Scientist: The target is methylated-DNA--[protein]-cysteine S-methyltransferase from a Patescibacteria bacterium.

Target sequence: MNRFQYRVLKLTSEIPKGSITTYKILAEKLGTKAYKAVGSALKNNPTPIIIPCHRVVKSNGELGGFSSKVYRKEDLLREEGIEIKNNKIINFKERVYRF

Starting nanobody, numbered sequentially along the chain: EVQLQASGGGLVQAGGSLRLSCAASGRTSSIYPVAWFRQAPGKEREFVTAIVWELGTTSYTDSVKGRFTISRDNAKNTVYLEMNSLKPEDTAVYYCATVLKNRVTNSRSPNDYDYWGQGTQVTVSS

This is the structural model for those sequences.
Amino acid sequence: MNRFQYRVLKLTSEIPKGSITTYKILAEKLGTKAYKAVGSALKNNPTPIIIPCHRVVKSNGELGGFSSKVYRKEDLLREEGIEIKNNKIINFKERVYRF
Amino acid sequence: EVQLQASGGGLVQAGGSLRLSCAASGRTSSIYPVAWFRQAPGKEREFVTAIVWELGTTSYTDSVKGRFTISRDNAKNTVYLEMNSLKPEDTAVYYCATVLKNRVTNSRSPNDYDYWGQGTQVTVSS
């Protein structure tokens, strides 16, 4: 695991169940504007769910990608009590976790 | 390639405590998550808790959160499960498991783990 991915996954681990954050918020916390690199680091997360990369979404409230063969991102979020309609988080502002 | 040895089970009264150990040997430098699963009679193995080796990140199933604590000792290549405030519903055979490959797509599924310790029985009496 490279140093950048380590930092991304470490912050991702802090997001509580029932909350989400955004790729932008993560990047800003790391002092970077490399949003695509943050997305790639999350996509390559070797331990999804335990490291809750499914809790990272787009700034517009859309879910974004998730590469699990077993679970869908929306199903994981719904199990945590997060409502989703038309690929968007309901009550997005109330769900956003800031580090 | 990797051997896991789970220990520390026993009989305890409700409200009591136990500490389980999962000692790893062999090619331990590439272990990524170490997880505890449990299996009650007649039930499927269920996820209890996990720790991610490199990050120290922990995850717990809801029914044990606040009562169980997973930790590791890097020098001993051992993961511990401190179980407090035990309930009869915690009665099960407890297994530790790990995986070395970067293929874990559901780290709470037993099917994603390649290496398993032998179980250790935990029995909580009322």
């Amino acid at each position: 695991m490279n140093r950048f991915q380590y930092r991304v996954l470490k912050l991702t681990s802090e997001i509580p169940k029932g909350s989400i954050t955004t790729y932008k918020i993560l990047a800003e916390k790391l002092g970077t504007k490399a949003y695509k690199a943050v997305g790639s680091a999350l996509k390559n997360n070797p331990t999804p769910i335990i490291i809750p990369c499914h809790r990272v979404v787009k700034s517009n409230g859309e879910l974004g990608g998730f590469s699990s063969k077993v679970y869908r991102k929306e199903d994981l979020l719904r199990e945590e009590g997060i409502e989703i309609k038309n690929n968007k988080i309901i009550n997005f502002k109330e769900r956003v976790y800031r580090f | 390639e990797v051997q896991l040895q789970a220990s520390g089970g026993g009989l305890v009264q409700a409200g009591g405590s136990l500490r389980l150990s999962c000692a790893a040997s062999g090619r331990t430098s590439s272990i990524y998550p170490v997880a505890w699963f449990r299996q009650a009679p007649g039930k499927e193995r269920e996820f209890v808790t996990a720790i991610v080796w490199e990050l120290g990140t922990t995850s717990y199933t809801d029914s044990v959160k606040g009562r169980f604590t997973i930790s590791r000792d890097n020098a001993k290549n051992t993961v511990y499960l401190e179980m407090n405030s035990l309930k009869p519903e915690d009665t099960a055979v407890y297994y530790c498991a790990t995986v070395l490959k970067n293929r874990v797509t559901n780290s709470r599924s037993p099917n994603d783990y390649d290496y398993w310790g032998q179980g250790t029985q935990v029995t909580v009496s009322s």

Colleague: All structures and binding outcomes here are computed predictions, not measurements.

Scientist: The first step is T105D in the binder's CDR3, where threonine only grazes target P48. Is the swap harmful or helpful?

Colleague: Helpful, by prediction, so it becomes the parent sequence. D105 rests against target V70. Nearby, binder R103 gains hydrogen bonds to the backbone of target N45 and S67, and binder V104 makes a backbone hydrogen bond with target P46. Aspartate may help seat the whole loop.

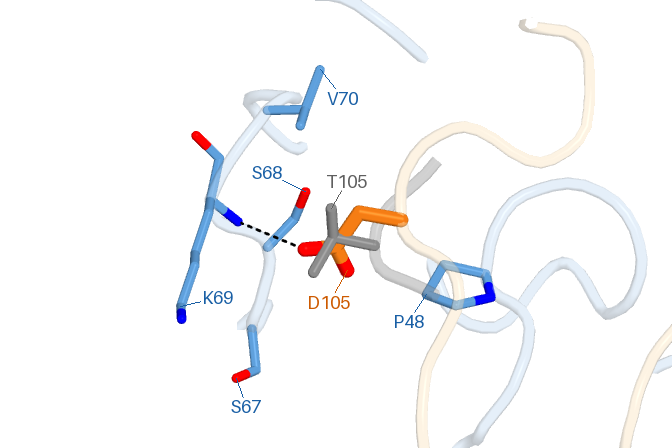
T105D beside target P48, S67, S68, K69 and V70, with the old side chain gray, the new one orange and target residues blue. In every panel, a dashed line is a polar contact in that particular model; the text follows the consensus of the predictions, so the two can differ.

Scientist: In CDR2, E54 lightly touches target M1 and Y6. Does E54R reduce affinity?

Colleague: Yes, predicted affinity falls sharply, and no reliable pose emerges. A longer, positive side chain may be unwelcome near the target's amino terminus, though such light contacts leave the cause uncertain. E54 stays.

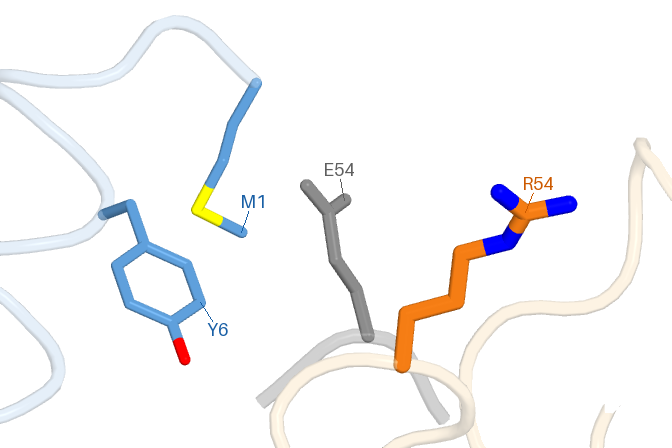
E54R laid onto the earlier pose, near target M1 and Y6.

Scientist: R103 in CDR3 lies against target S67 and hydrogen-bonds to the backbone of K43, N45 and S67. Where does R103Y stand relative to the parent sequence?

Colleague: Behind it in predicted binding, so arginine stays. Tyrosine leans on target P46 and P48, and binder D105 gains hydrogen bonds to target S68 and V70, but arginine's bonds are gone. A ring probably cannot replace a flexible side chain that donates hydrogen bonds in several directions.

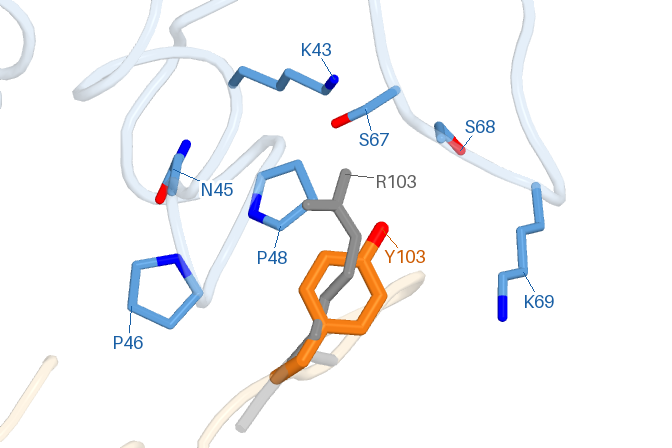
R103Y among target K43, N45, P46, P48 and S67.

Scientist: L55 in CDR2 nestles against target M1, Y6, L9 and I51, with a backbone hydrogen bond to K10. Could L55Y weaken the interaction?

Colleague: Yes, it is expected to weaken it greatly, and the binder finds no convincing placement. Tyrosine may be too long and rigid for this largely hydrophobic patch. Leucine remains.

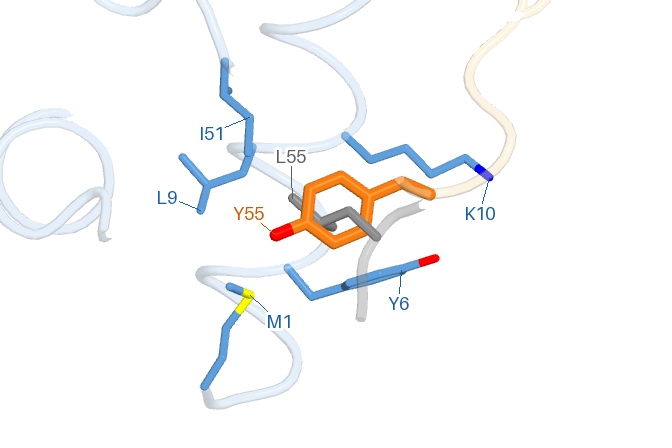
L55Y with target M1, Y6, L9, K10 and I51.

Scientist: T57, also in CDR2, hydrogen-bonds to target S13 and touches S13, I50 and I51. Is T57V harmful or helpful?

Colleague: Neither; the prediction is roughly neutral, and threonine is retained. Valine has a similar shape and still touches target S13, but lacks the hydroxyl. That hydrogen bond apparently adds little.

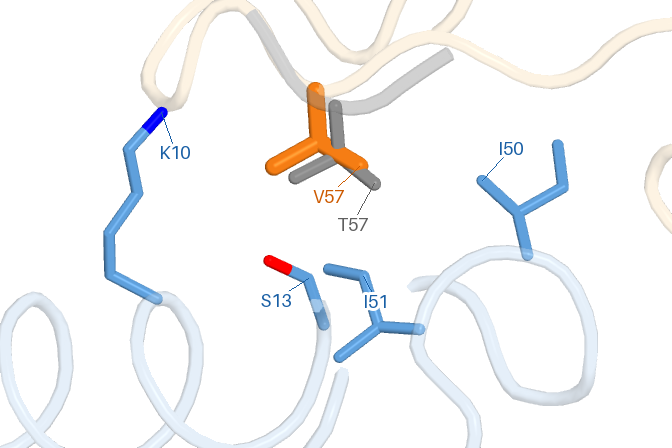
T57V near target S13, I50 and I51.

Scientist: In the parent sequence, Y32 of CDR1 makes no consistent contact with the target. Does Y32L reduce affinity?

Colleague: No, it raises predicted affinity and is carried forward. Leucine settles against target P46 and T47. A smaller aliphatic side chain probably fits their nonpolar surfaces more readily than the ring does.

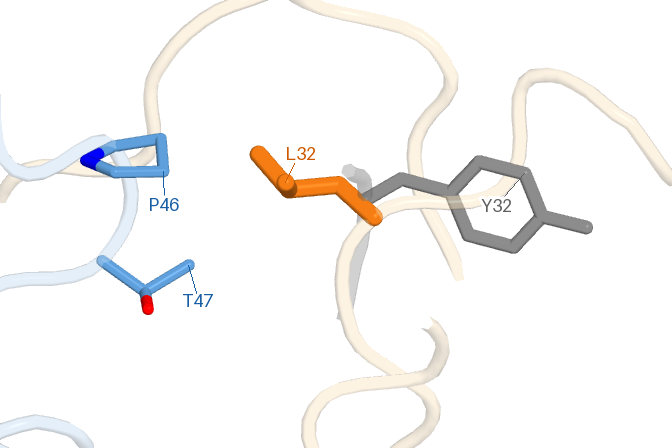
Y32L beside target P46 and T47.

Scientist: D105 now only skims target P48 and the stretch from S67 to Y71. How does D105L compare with the parent sequence?

Colleague: It trails in predicted binding, so aspartate stays. L105 makes a backbone hydrogen bond with target P46, but binder L32 loses target T47, and binder E54 and L55 lose target M1. Leucine may shift the whole binder, while aspartate probably suits the polar groups around target S68 and K69.

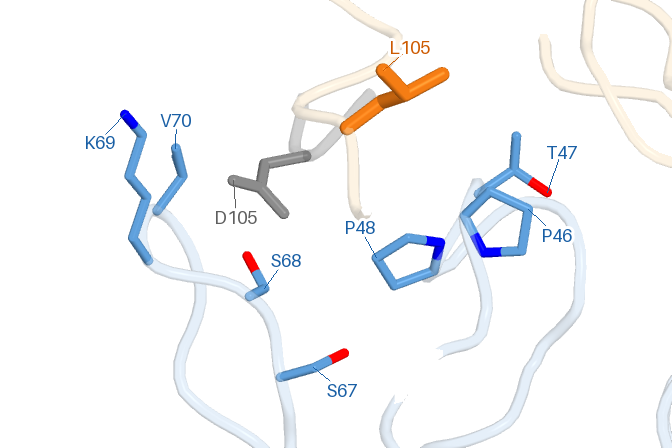
D105L near target P46, P48, S68, K69 and V70.

Scientist: L55 sits against target M1, Y6, L9, K10 and I51, and its backbone bonds to K10. Could L55H weaken the interaction?

Colleague: Yes, severely according to the prediction, with no dependable pose. Histidine's flat, polar ring is probably a poor match for the greasy side chains of target L9 and I51. The swap is dropped.

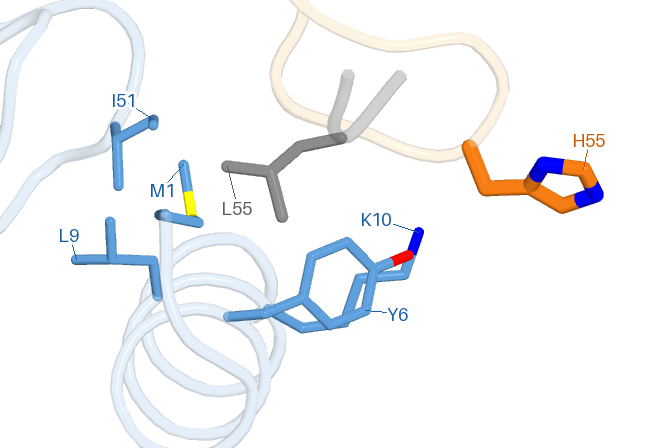
L55H laid onto the earlier pose, among target M1, Y6, L9, K10 and I51.

Scientist: D112 in CDR3 has no lasting contact with the target. Is D112S harmful or helpful?

Colleague: It is predicted to help, and it joins the parent sequence. Serine makes no lasting contact either, so the contacts don't explain the gain. Removing a charge might influence the loop's shape.

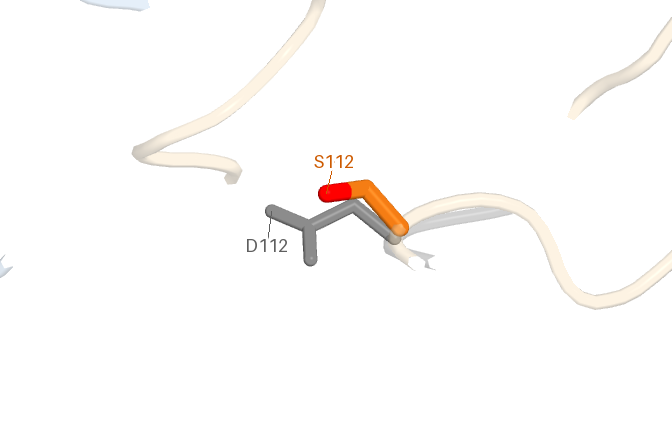
D112S, with no target residue close enough to be drawn.

Scientist: Does L55W reduce affinity, given leucine's fit against target M1, Y6, L9 and I51 and its backbone bond to K10?

Colleague: Yes, the computed loss is large, and leucine is kept. Tryptophan hydrogen-bonds to target Y6 and touches Y6, L9, K10, S13 and I51, while binder R103 gains a bond to target K43. But the backbone bond to K10 disappears, binder E54 leaves target M1, and binder T57 loses its bond to target S13. The bulk probably displaces CDR2.

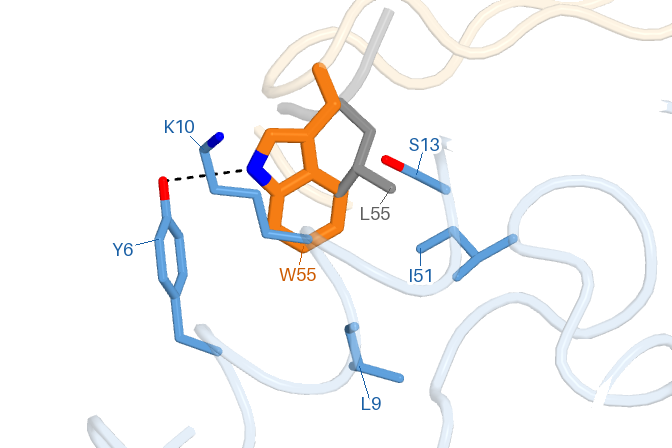
L55W with the old binder laid onto the new pose, among target Y6, L9, K10, S13 and I51.

Scientist: N106 in CDR3 touches target V70 and Y71 and hydrogen-bonds to Y71. Where does N106L stand?

Colleague: Far behind the parent sequence in predicted binding, so asparagine stays. Leucine still touches both residues but cannot make the hydrogen bond. Since the two side chains are similar in size, the polar amide is probably what matters.

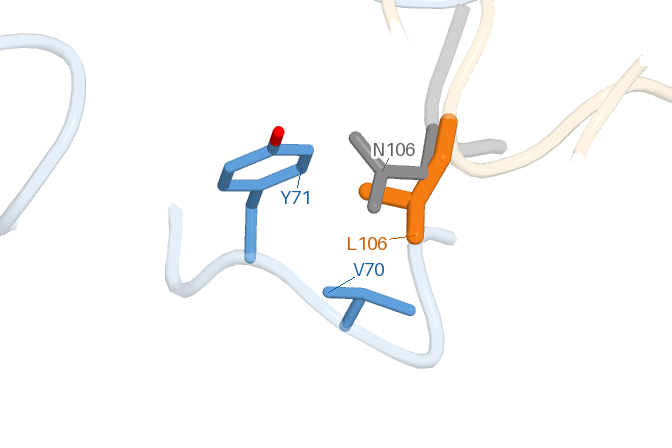
N106L against target V70 and Y71.

Scientist: Could L55D weaken the interaction? It replaces the leucine that covers target M1, Y6, L9 and I51 and bonds through its backbone to K10.

Colleague: Yes, the predicted weakening is severe, and no credible pose appears. Burying a carboxylate among nonpolar side chains is probably costly, even with target K10 nearby. The parent sequence is unchanged.

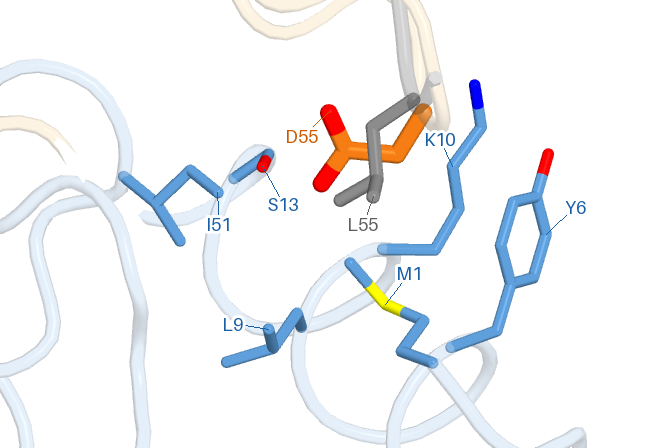
L55D laid onto the earlier pose, near target M1, Y6, L9, K10 and I51.

Scientist: R108 in CDR3 just brushes target I49. Is R108L harmful or helpful?

Colleague: Roughly neutral by prediction, and it isn't adopted. Leucine rests on target I49, binder P33 reaches target T47, and binder R103 gains a bond to target K43. The extra contacts bring no clear benefit, perhaps because this position is peripheral.

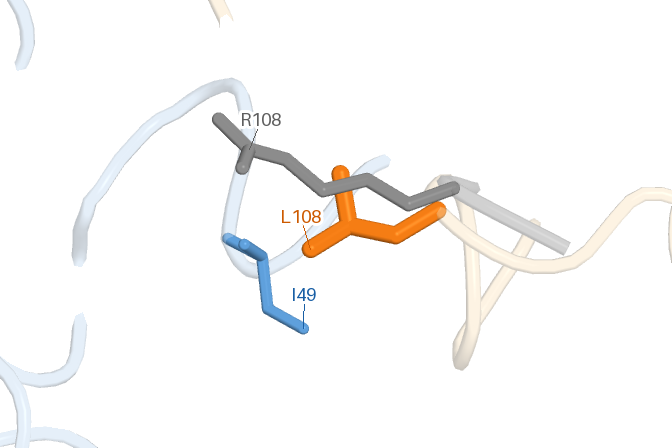
R108L beside target I49.

Scientist: P33 in CDR1 has only slight contact with target I50. Does P33L reduce affinity?

Colleague: No, predicted affinity rises, and the parent sequence takes the swap. Leucine itself only grazes target T47. However, binder E54 gains contact with target Y6, and binder D105 touches target P48 and hydrogen-bonds to S68. Binder D62 loses a salt bridge with target K17, and binder N106 leaves target V70. Replacing rigid proline may let the binder settle differently.

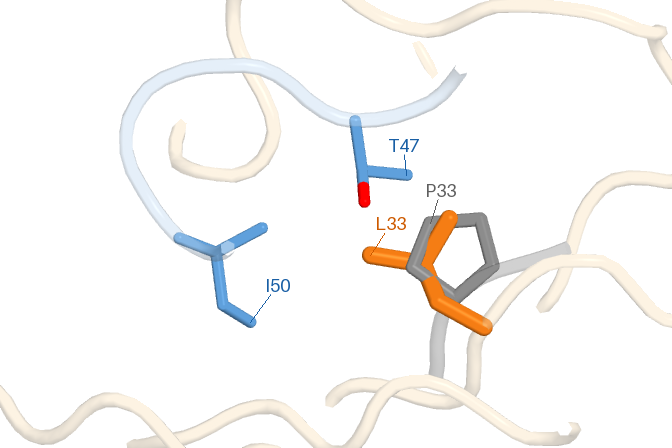
P33L near target T47 and I50.

Scientist: With L55 still against target M1, Y6, L9 and I51 and bonded to K10, where does L55F stand?

Colleague: Behind the parent sequence in modelled binding, so it is set aside. Phenylalanine touches all those residues, and binder L33 gains contact with target T47. Yet the backbone bond to K10 is lost, as is binder E54's contact with target M1. Hydrophobicity alone seems insufficient; leucine's branched shape probably fits better.

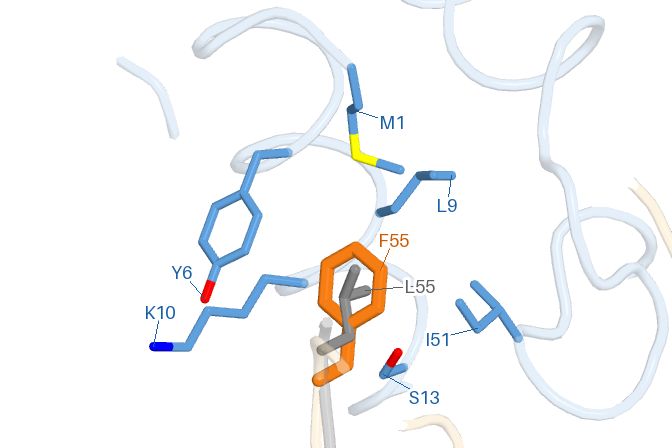
L55F among target M1, Y6, L9, K10 and I51.

Scientist: N102 in CDR3 hardly reaches target P46. Could N102K weaken the interaction?

Colleague: Unlikely; it is predicted to strengthen it, and it is carried forward. Lysine hardly reaches P46 either. Binder L33 gains contact with target T47 and binder L55 with target K10, while binder R103 loses target P46. The effect may be indirect, and these shifts don't clearly explain it.

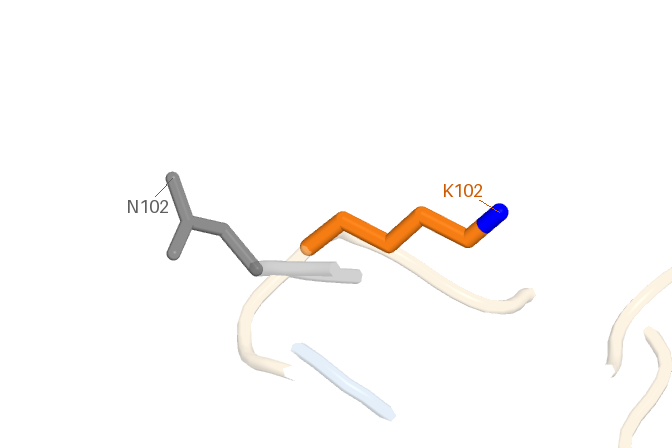
N102K, with no target residue close enough to be drawn.

Scientist: L55 now lies against target M1, Y6, L9, K10 and I51, with its backbone bond intact. Is L55D harmful or helpful in this parent sequence?

Colleague: Very harmful by prediction, again without a trustworthy pose, so leucine stays. The swaps elsewhere apparently do nothing to make this patch accept a charge.

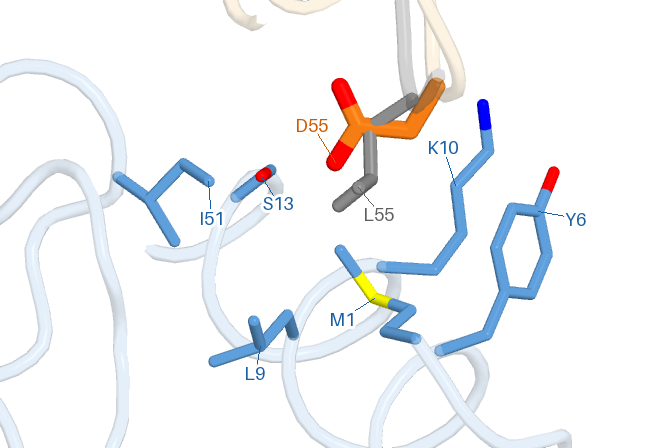
L55D laid onto the earlier pose, among target M1, Y6, L9, K10 and I51.

Scientist: Starting from those same leucine contacts, does L55Y reduce affinity here?

Colleague: Yes, predicted affinity drops, though less steeply than with the earlier L55Y, and the swap is left out. Tyrosine touches target Y6, L9 and I51 and keeps the backbone bond to K10. It loses target M1, as does the hydrogen bond from binder E54. Even when accommodated, the ring seems to fit less well than leucine.

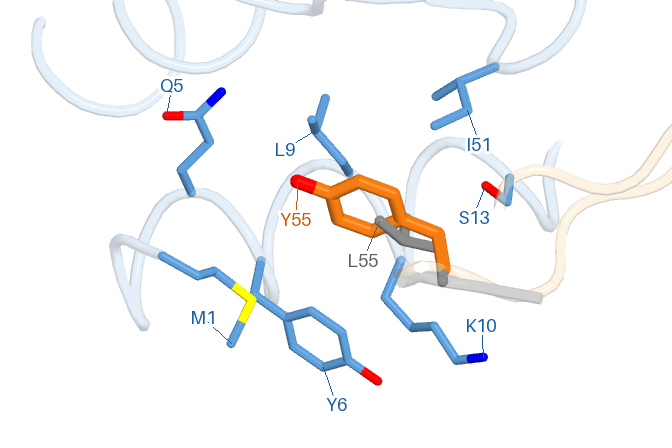
L55Y near target M1, Y6, L9, K10 and I51.

Scientist: Which design is best overall?

Colleague: The one carrying Y32L, P33L, N102K, T105D and D112S. Its predicted binding is far better than the starting design's, and its interface is modelled with confidence.

Final sequence: EVQLQASGGGLVQAGGSLRLSCAASGRTSSILLVAWFRQAPGKEREFVTAIVWELGTTSYTDSVKGRFTISRDNAKNTVYLEMNSLKPEDTAVYYCATVLKKRVDNSRSPNSYDYWGQGTQVTVSS

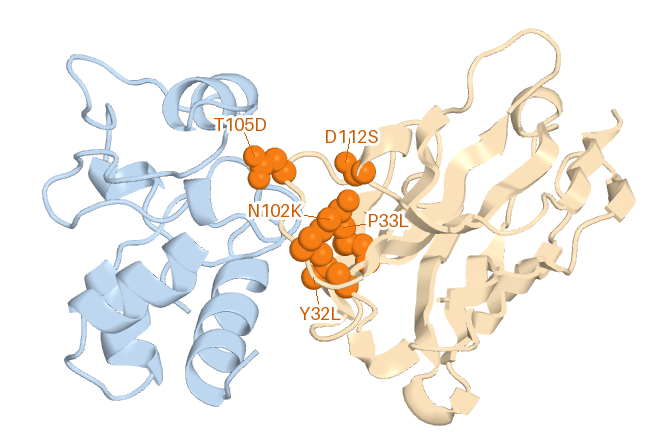
The final complex, with the target pale blue, the binder pale orange and side chains that differ from the start as orange spheres.

Scientist: What does this target want from a binder?

Colleague: The predictions favor leucine at binder position 55, filling the patch formed by target M1, Y6, L9, K10 and I51. Rings and aspartate fare worse there. Beside it, they favor glutamate over arginine at 54. Binder V52, T57 and S59 cover target I50, although V52 and S59 are untested.

In CDR3, they favor hydrogen-bonding side chains: R103 toward the backbone around target S67, D105 beside target S68 and K69, and N106 at target Y71. Tyrosine at 103 and leucine at 105 or 106 are best avoided.

In CDR1, they favor leucines at 32 and 33, near target P46 and T47. K102 and S112 are also preferred, for unclear reasons, while the swaps at 57 and 108 make little difference. Overall, the predictions favor well-fitted aliphatic side chains on the target's nonpolar patches and polar partners along its S67 to Y71 loop.